# Binder mutations against an Aha1-like domain

The target was an Activator of Hsp90 ATPase homologue 1/2-like C-terminal domain-containing protein from Pseudomonadota.

Target sequence: MTDDRTLRTSRSLPFSPEEIYGAFASPELLAAWWGPEGFSNTFEIHQFTEGGRWKFVMHAPDGTDYQNESTFEALEPNSKIVIHHDCPPKFRLTVELTAEGRGTHVTWTQVFEDAQTAQAVKERAGPANEQNLDRLTRVLEQAETP

Starting minibinder sequence: MELEEIVKKVKELAEKYPNFIIGFEYEGKIHAFISEKSPKYKGKSPSYEVRIKKGKWRFLMISNLSAVSPEERKKALEELLKIVQ

Computed backbone of the complex, before any changes:
């Protein structure tokens, strides 16, 4: 879906849906890969269940801290993760995992609360989403299950 | 040793050993790092995972077995254990 509130990307990754889903389910993996390049995380709460809280601080490379509060809004095992970003800028991220041979086609759909919000951040958020997928790939190369 | 110092040392260790994910939990909070220089795809192989409890610290080290030698794993583990001496 392409509307003025939506940023979407996709990527075919050589990891199973189970491995990719596991990278969200593991707080240690997720803390290592979440965010654009140069960011690190301190997870305060990671309740990976439907309606569970995800509360953390993102540490920018310049030393700035960004408090994040999110909800795991929907979880379909090995298939779909829906995260609601509860602090500004508010958005819903839907990650869909579709088996593709031995790998997965990942769809990454970020829907902002309104078009003005999406417009204000799209130049930054688009590249950030690509970097985040690069980091997901990086952790799965170390944590891959045969 | 203070939390900020431990975070810095663990992050530096992950940068020194780019084939590892290195992290810890302290007071219910989780930190984990992987180097930007971590190599892309190394082929399918089991992961090596070590979890170490030392006082109030719970450390974690993960790597793909094909990405590191036993000697490199031993050295990285020894340096991790020194962080909270």

Nothing was measured in the laboratory; all structures and outcomes were computed predictions.

## Round 1: Ile34 to Met, Ser35 to Phe, Arg51 to Asn

The predicted verdict on these binder mutations was detrimental. In the loop, Met34 kept isoleucine's contacts and added target Trp33 and Arg135, while Phe35 found no stable partner. Neutral Asn51 lost the salt bridge to target Glu28, a possible cost even though binder Arg58 formed another.

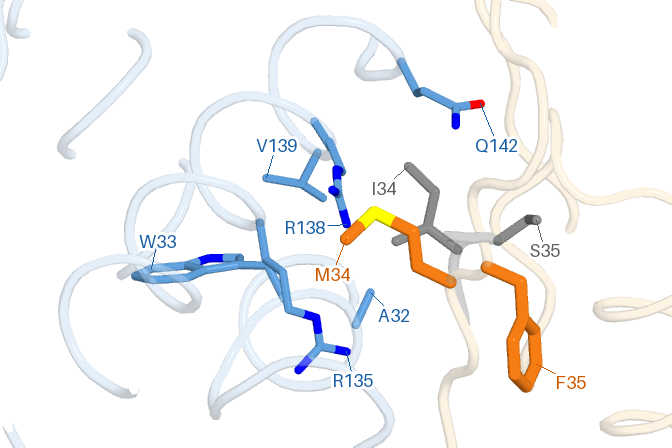
Ile34 to Met and Ser35 to Phe near target Trp33, Arg135 and Arg138, with old side chains gray, new ones orange and target residues blue. Each close-up shows one of several predicted models, with close polar atoms joined by dashes; the description keeps to bonds found in a majority of the models.

## Round 2: Lys44 to Trp, Ile62 to Trp, Ala67 to Leu

Affinity was estimated to be far lower than that of the current lead, still the starting design. No reliable complex emerged. Ile62, on the fourth strand, had rested against target Ala143, where tryptophan may have been too bulky, although all three side chains grew.

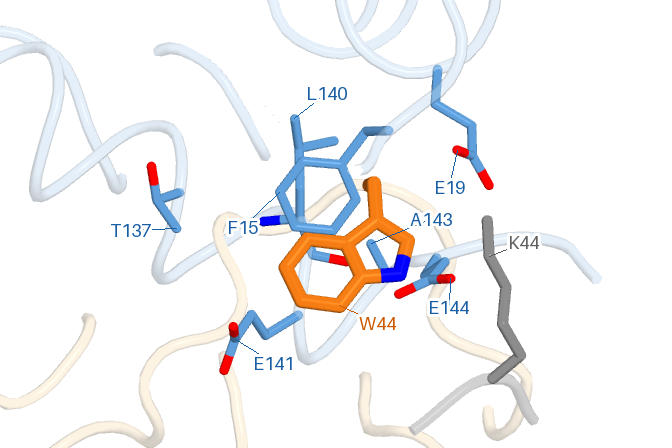
Lys44 to Trp, overlaid on the earlier pose, with target Glu19, Glu141 and Glu144.

## Round 3: Lys11 to Glu, Ile30 to Glu, Arg51 to Asp

The model estimated that these mutations greatly diminished binding, leaving the placement uncertain. Ile30, on the second strand, had lain against target Pro27 and Glu28, and Arg51 had paired with that glutamate. Acids at both positions would plausibly repel it.

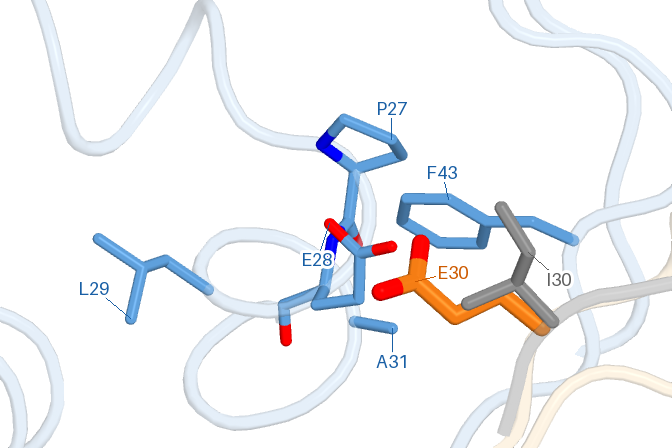
Ile30 to Glu, overlaid on the earlier pose, with target Pro27, Glu28 and Phe43.

## Round 4: Ile34 to Gln, Lys40 to Arg, Lys42 to Leu

This mutant was classified as strongly affinity-reducing in prediction, and it had no dependable pose. Both lysines had only grazed target Glu141. Ile34 had covered target Ala32, Arg138 and Val139, a largely nonpolar surface that a glutamine amide may suit poorly.

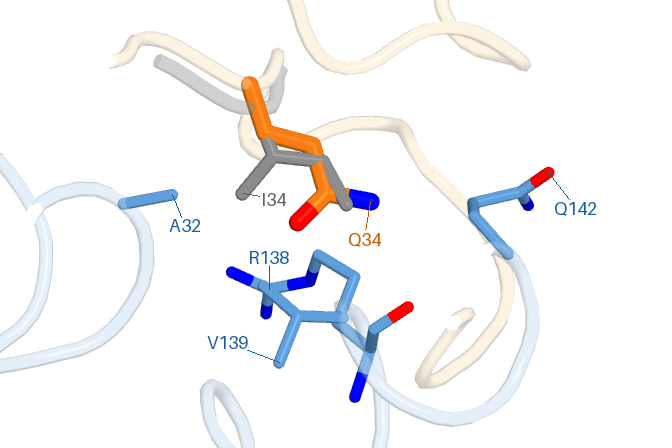
Ile34 to Gln, overlaid on the earlier pose, with target Ala32, Arg138 and Val139.

## Round 5: Phe33 to Leu, Pro39 to Leu, Lys40 to Pro

The computed verdict was severely detrimental, with no trustworthy docking. Leu33 removed a second-strand ring that had leaned on target Ser40. Moving a proline from position 39 to 40 may also have reshaped the loop beside target Glu141.

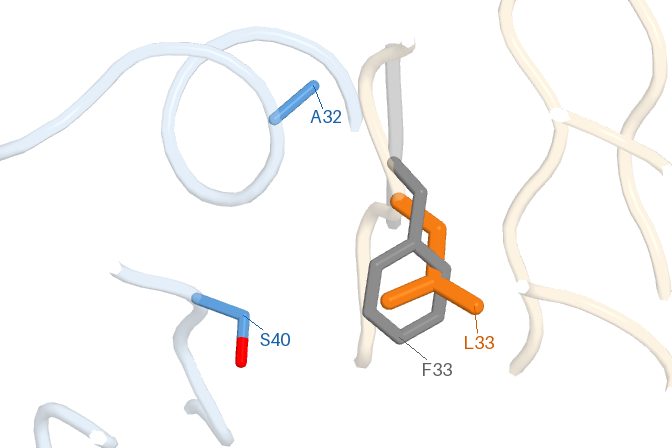
Phe33 to Leu, overlaid on the earlier pose, with target Ala32 and Ser40.

## Round 6: His31 to Phe, Ile62 to Asn, Asn64 to Glu

Estimated affinity fell far below that of the current lead, and the arrangement was unresolved. Phenylalanine could not reproduce the hydrogen bond from His31 to target Thr42, and Asn62 made the contact site for target Ala143 polar. Glutamate also lacked the amide donor with which Asn64 had probably bonded to the backbone of target Glu141.

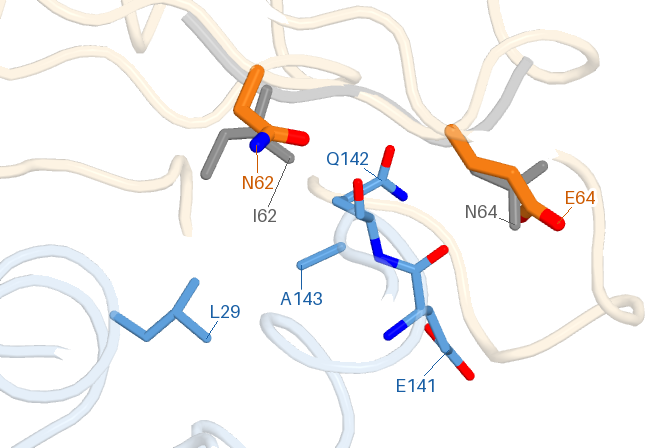
Asn64 to Glu and Ile62 to Asn, with target Glu141, Gln142 and Ala143.

## Round 7: Ile30 to Thr, Ala32 to Val, Ser35 to Val

The model indicated that these mutations sharply weakened binding, and it found no convincing pose. Threonine offered less nonpolar surface to target Pro27. Ala32 had sat against target Glu28, Ala31 and Ala32, perhaps too closely to admit a branched valine.

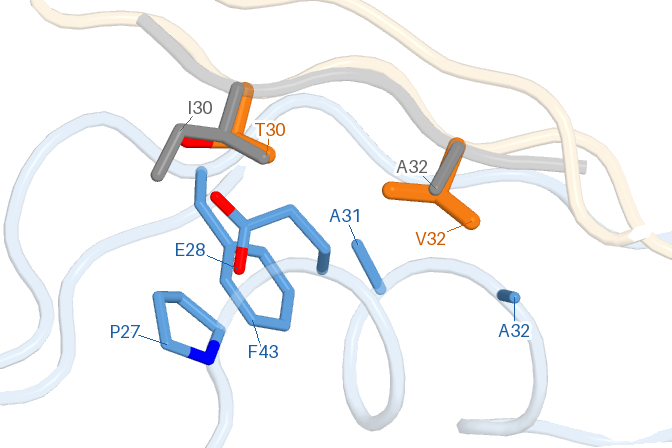
Ile30 to Thr and Ala32 to Val, overlaid on the earlier pose, with target Pro27, Ala31 and Ala32.

## Round 8: Asn19 to Ser, Ile34 to Met, Ser63 to Asp

The predicted classification was strongly affinity-reducing, without a credible complex. Asn19 and Ser63 had only brushed target Gln142. Since Met34 had docked in round 1, methionine alone seemed an insufficient explanation, and the contacts offered no other.

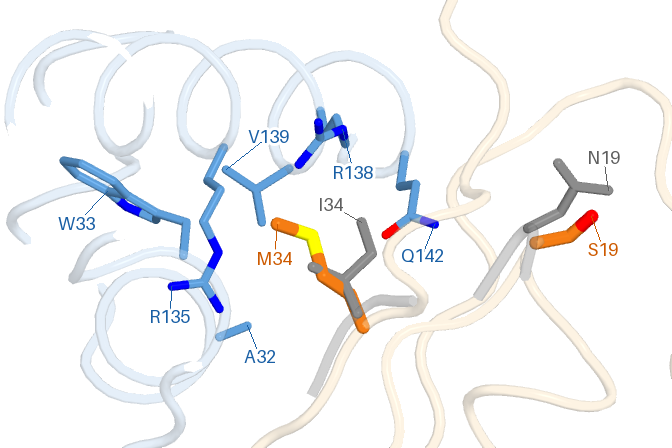
Ile34 to Met and Asn19 to Ser, with target Arg138, Val139 and Gln142.

## Round 9: Glu2 to Asn, Tyr41 to Pro, Ser47 to Arg

The predicted verdict was beneficial, and this variant became the current lead. Arg47, on the third strand, kept serine's contact with target Ala143 and added a hydrogen bond to its backbone, suiting a long hydrogen-bond donor. Pro41 gave up a backbone bond to target Glu141 but nestled against Glu141 and Gln142. Binder Pro39 and Ser63 gained hydrogen bonds to Gln142, while position 2 stayed clear of the target. The individual contributions were not separated.

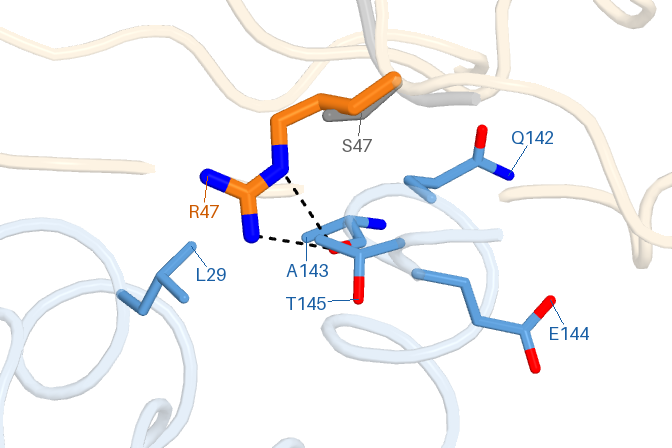
Ser47 to Arg, with target Gln142, Ala143 and Glu144.

## Round 10: Ile34 to Leu, Pro39 to Lys, Leu60 to Phe

Affinity was estimated to be higher than that of the current lead, so all three mutations were carried forward. Leu34 retained target Arg138 and Val139 and also reached Gln142. Lys39 preserved the backbone bond to Gln142, and Phe60, on the fourth strand, presented a broader face to target Glu28. Better nonpolar fit may have outweighed the contacts that binder Ala32 and Ser38 lost.

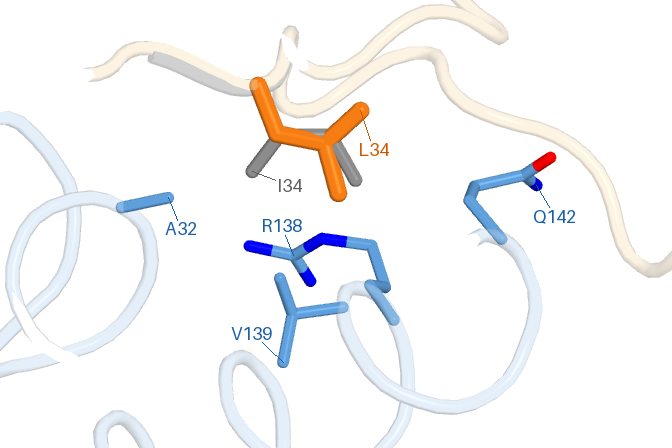
Ile34 to Leu, with target Arg138, Val139 and Gln142.

## Round 11: Arg47 to Tyr, Phe60 to Tyr, Ala67 to Asp

The model estimated that these mutations greatly reduced binding. Tyr47 touched target Ala143 and Glu144 but lacked arginine's hydrogen bond, which may have mattered more than the added contact. Tyr60 still met target Glu28, although binder Ile30 no longer did, and Asp67 had no lasting partner.

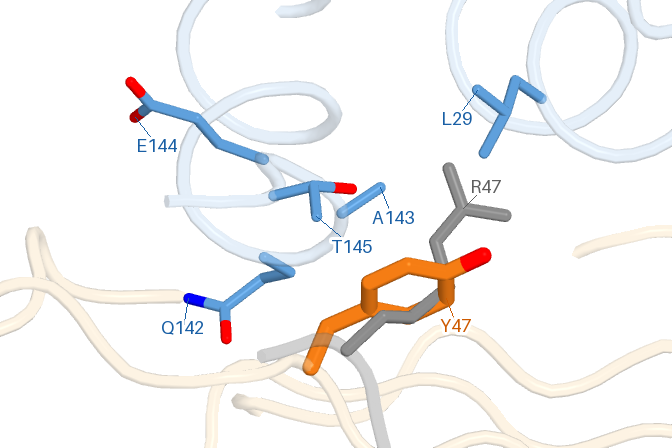
Arg47 to Tyr, with target Ala143 and Glu144.

## Round 12: Ile30 to Leu, Ser63 to Gln, Asn64 to His

This mutant was classed as affinity-reducing by prediction. Leu30 kept its backbone bond to target Phe43 and now packed against it too. However, Gln63 lost the hydrogen bond to target Gln142, and His64 the one to the Glu141 backbone; binder Arg47 also lost its bond. Short polar side chains appeared to fit this end of the fourth strand better.

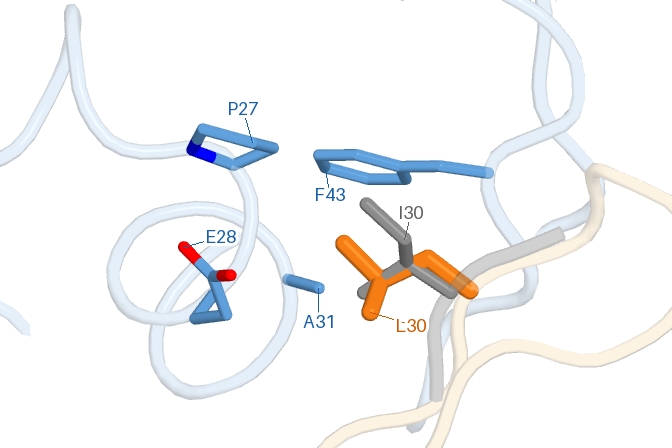
Ile30 to Leu, with target Pro27, Glu28 and Phe43.

## Round 13: His31 to Gln, Ser63 to Glu, Ala67 to Thr

The computed verdict was heavily detrimental. Gln31 preserved the hydrogen bond to target Thr42, and Thr67 remained peripheral. Glu63 lost the bond to target Gln142 and brought charge near an acidic stretch of the target, while binder Ile30 parted from target Glu28. These changes only partly explained so large a decline.

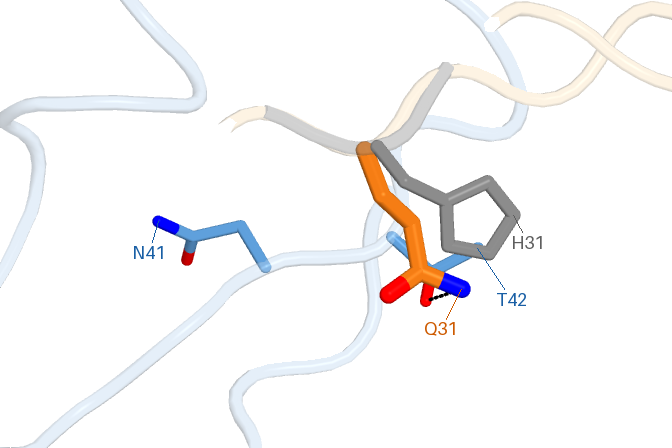
His31 to Gln, with target Asn41 and Thr42.

## Round 14: Glu36 to Ser, Pro41 to Ser, Arg47 to Ser

Estimated affinity was lower than that of the current lead. Ser36 relieved a like-charge approach to target Glu37 but surrendered a hydrogen bond to the Gly38 backbone. Ser41 exchanged packing on target Glu141 for a bond to its backbone, and Ser47 fell out of contact. With bonds from binder Ser63 and Asn64 also gone, the losses apparently prevailed.

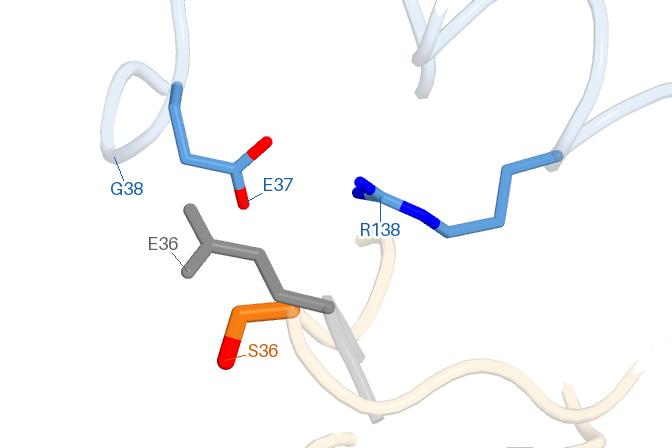
Glu36 to Ser, with target Glu37, Gly38 and Arg138.

## Round 15: Leu34 to Glu, Ser45 to Asp, Ala67 to Leu

The model predicted that these mutations drastically diminished binding, and it could not place the binder reliably. Glu34 might have paired with target Arg138, but it put a charge where leucine had covered target Val139. Asp45 added another beside target Glu144.

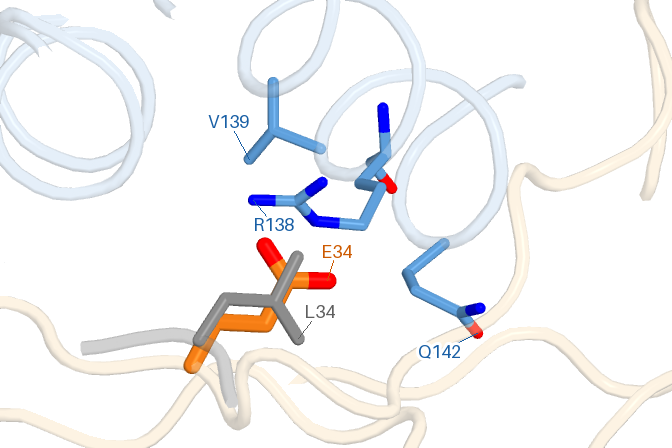
Leu34 to Glu, overlaid on the earlier pose, with target Arg138, Val139 and Gln142.

## Round 16: Asn19 to Val, Pro41 to Glu, Phe60 to Tyr

The computed classification was strongly affinity-reducing. Glu41 lost proline's contact with target Glu141, possibly through repulsion, and Val19 was out of reach of the target. Binder Ile21 and Leu34 both left target Gln142. As in round 11, Tyr60 stayed on target Glu28 while binder Ile30 lost it, suggesting that the added hydroxyl was unhelpful.

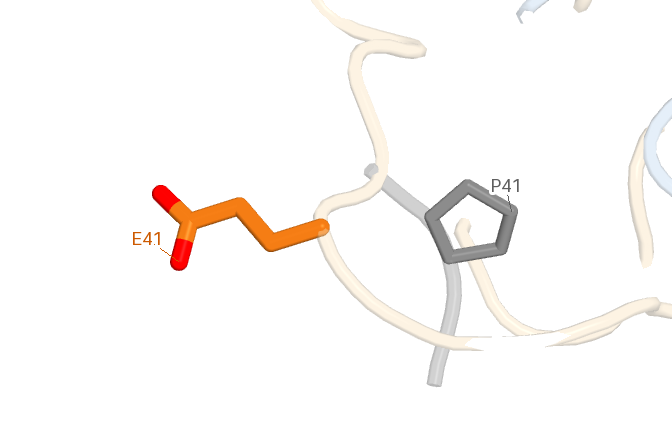
Pro41 to Glu, with the old binder overlaid on the new pose and no target residue near enough to draw.

## Round 17: Gly28 to Lys, Lys29 to Gly, Lys39 to Leu

The predicted verdict was markedly detrimental. The binder shifted, and Leu39 left target Gln142 for Glu28, Ala31, Thr42 and Phe43. Gly29 lost lysine's contacts with target Thr42 and Glu44. Moving the glycine may have disturbed the turn into the second strand, or the exposed leucine may have favored another site.

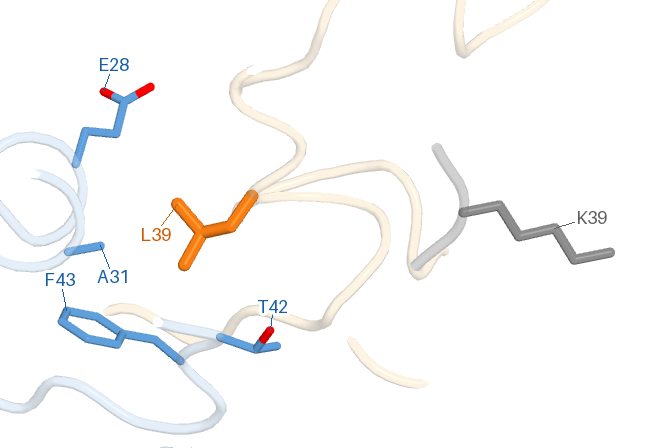
Lys39 to Leu, with the old binder overlaid on the new pose, beside target Glu28, Ala31, Thr42 and Phe43.

## The final design

The round 10 variant was the best overall, with predicted binding far better than at the start and a confidently modelled interface. It carried Glu2 to Asn, Ile34 to Leu, Pro39 to Lys, Tyr41 to Pro, Ser47 to Arg and Leu60 to Phe.

Final sequence: MNLEEIVKKVKELAEKYPNFIIGFEYEGKIHAFLSEKSKKPKGKSPRYEVRIKKGKWRFFMISNLSAVSPEERKKALEELLKIVQ

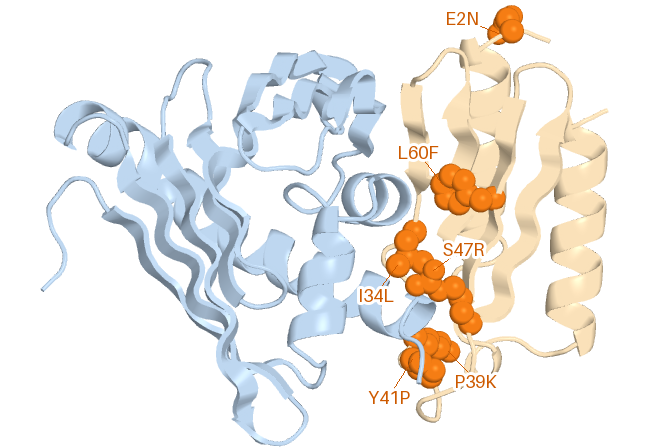
The final complex, with the target pale blue, the binder pale orange and side chains differing from the start as orange spheres.

## What the target wants from a binder

Because mutations always came in threes, each positional preference remained an inference. Along the binder's second strand, the predictions favored nonpolar Ile30 on target Pro27 with a backbone bond to Phe43, a hydrogen-bonding residue at 31 facing Thr42, and small Ala32, flanked by Lys29 and Phe33. Target Glu28 was suited by positive Arg51 and nonpolar Phe60.

At the end of the target's last helix, they favored aliphatic Ile21 and Leu34 on Val139, Pro41 against Glu141 and Ile62 against Ala143. Hydrogen bonds came from Arg47 and the short polar Ser63 and Asn64, and Lys44 paired with target Glu144.

The predictions disfavored new acids near target Glu28, Glu141 and Glu144, polar residues at binder positions 30, 34 and 62, extra bulk at 32 and 62, and leucine at 39. Added packing generally did not compensate when existing hydrogen bonds were lost.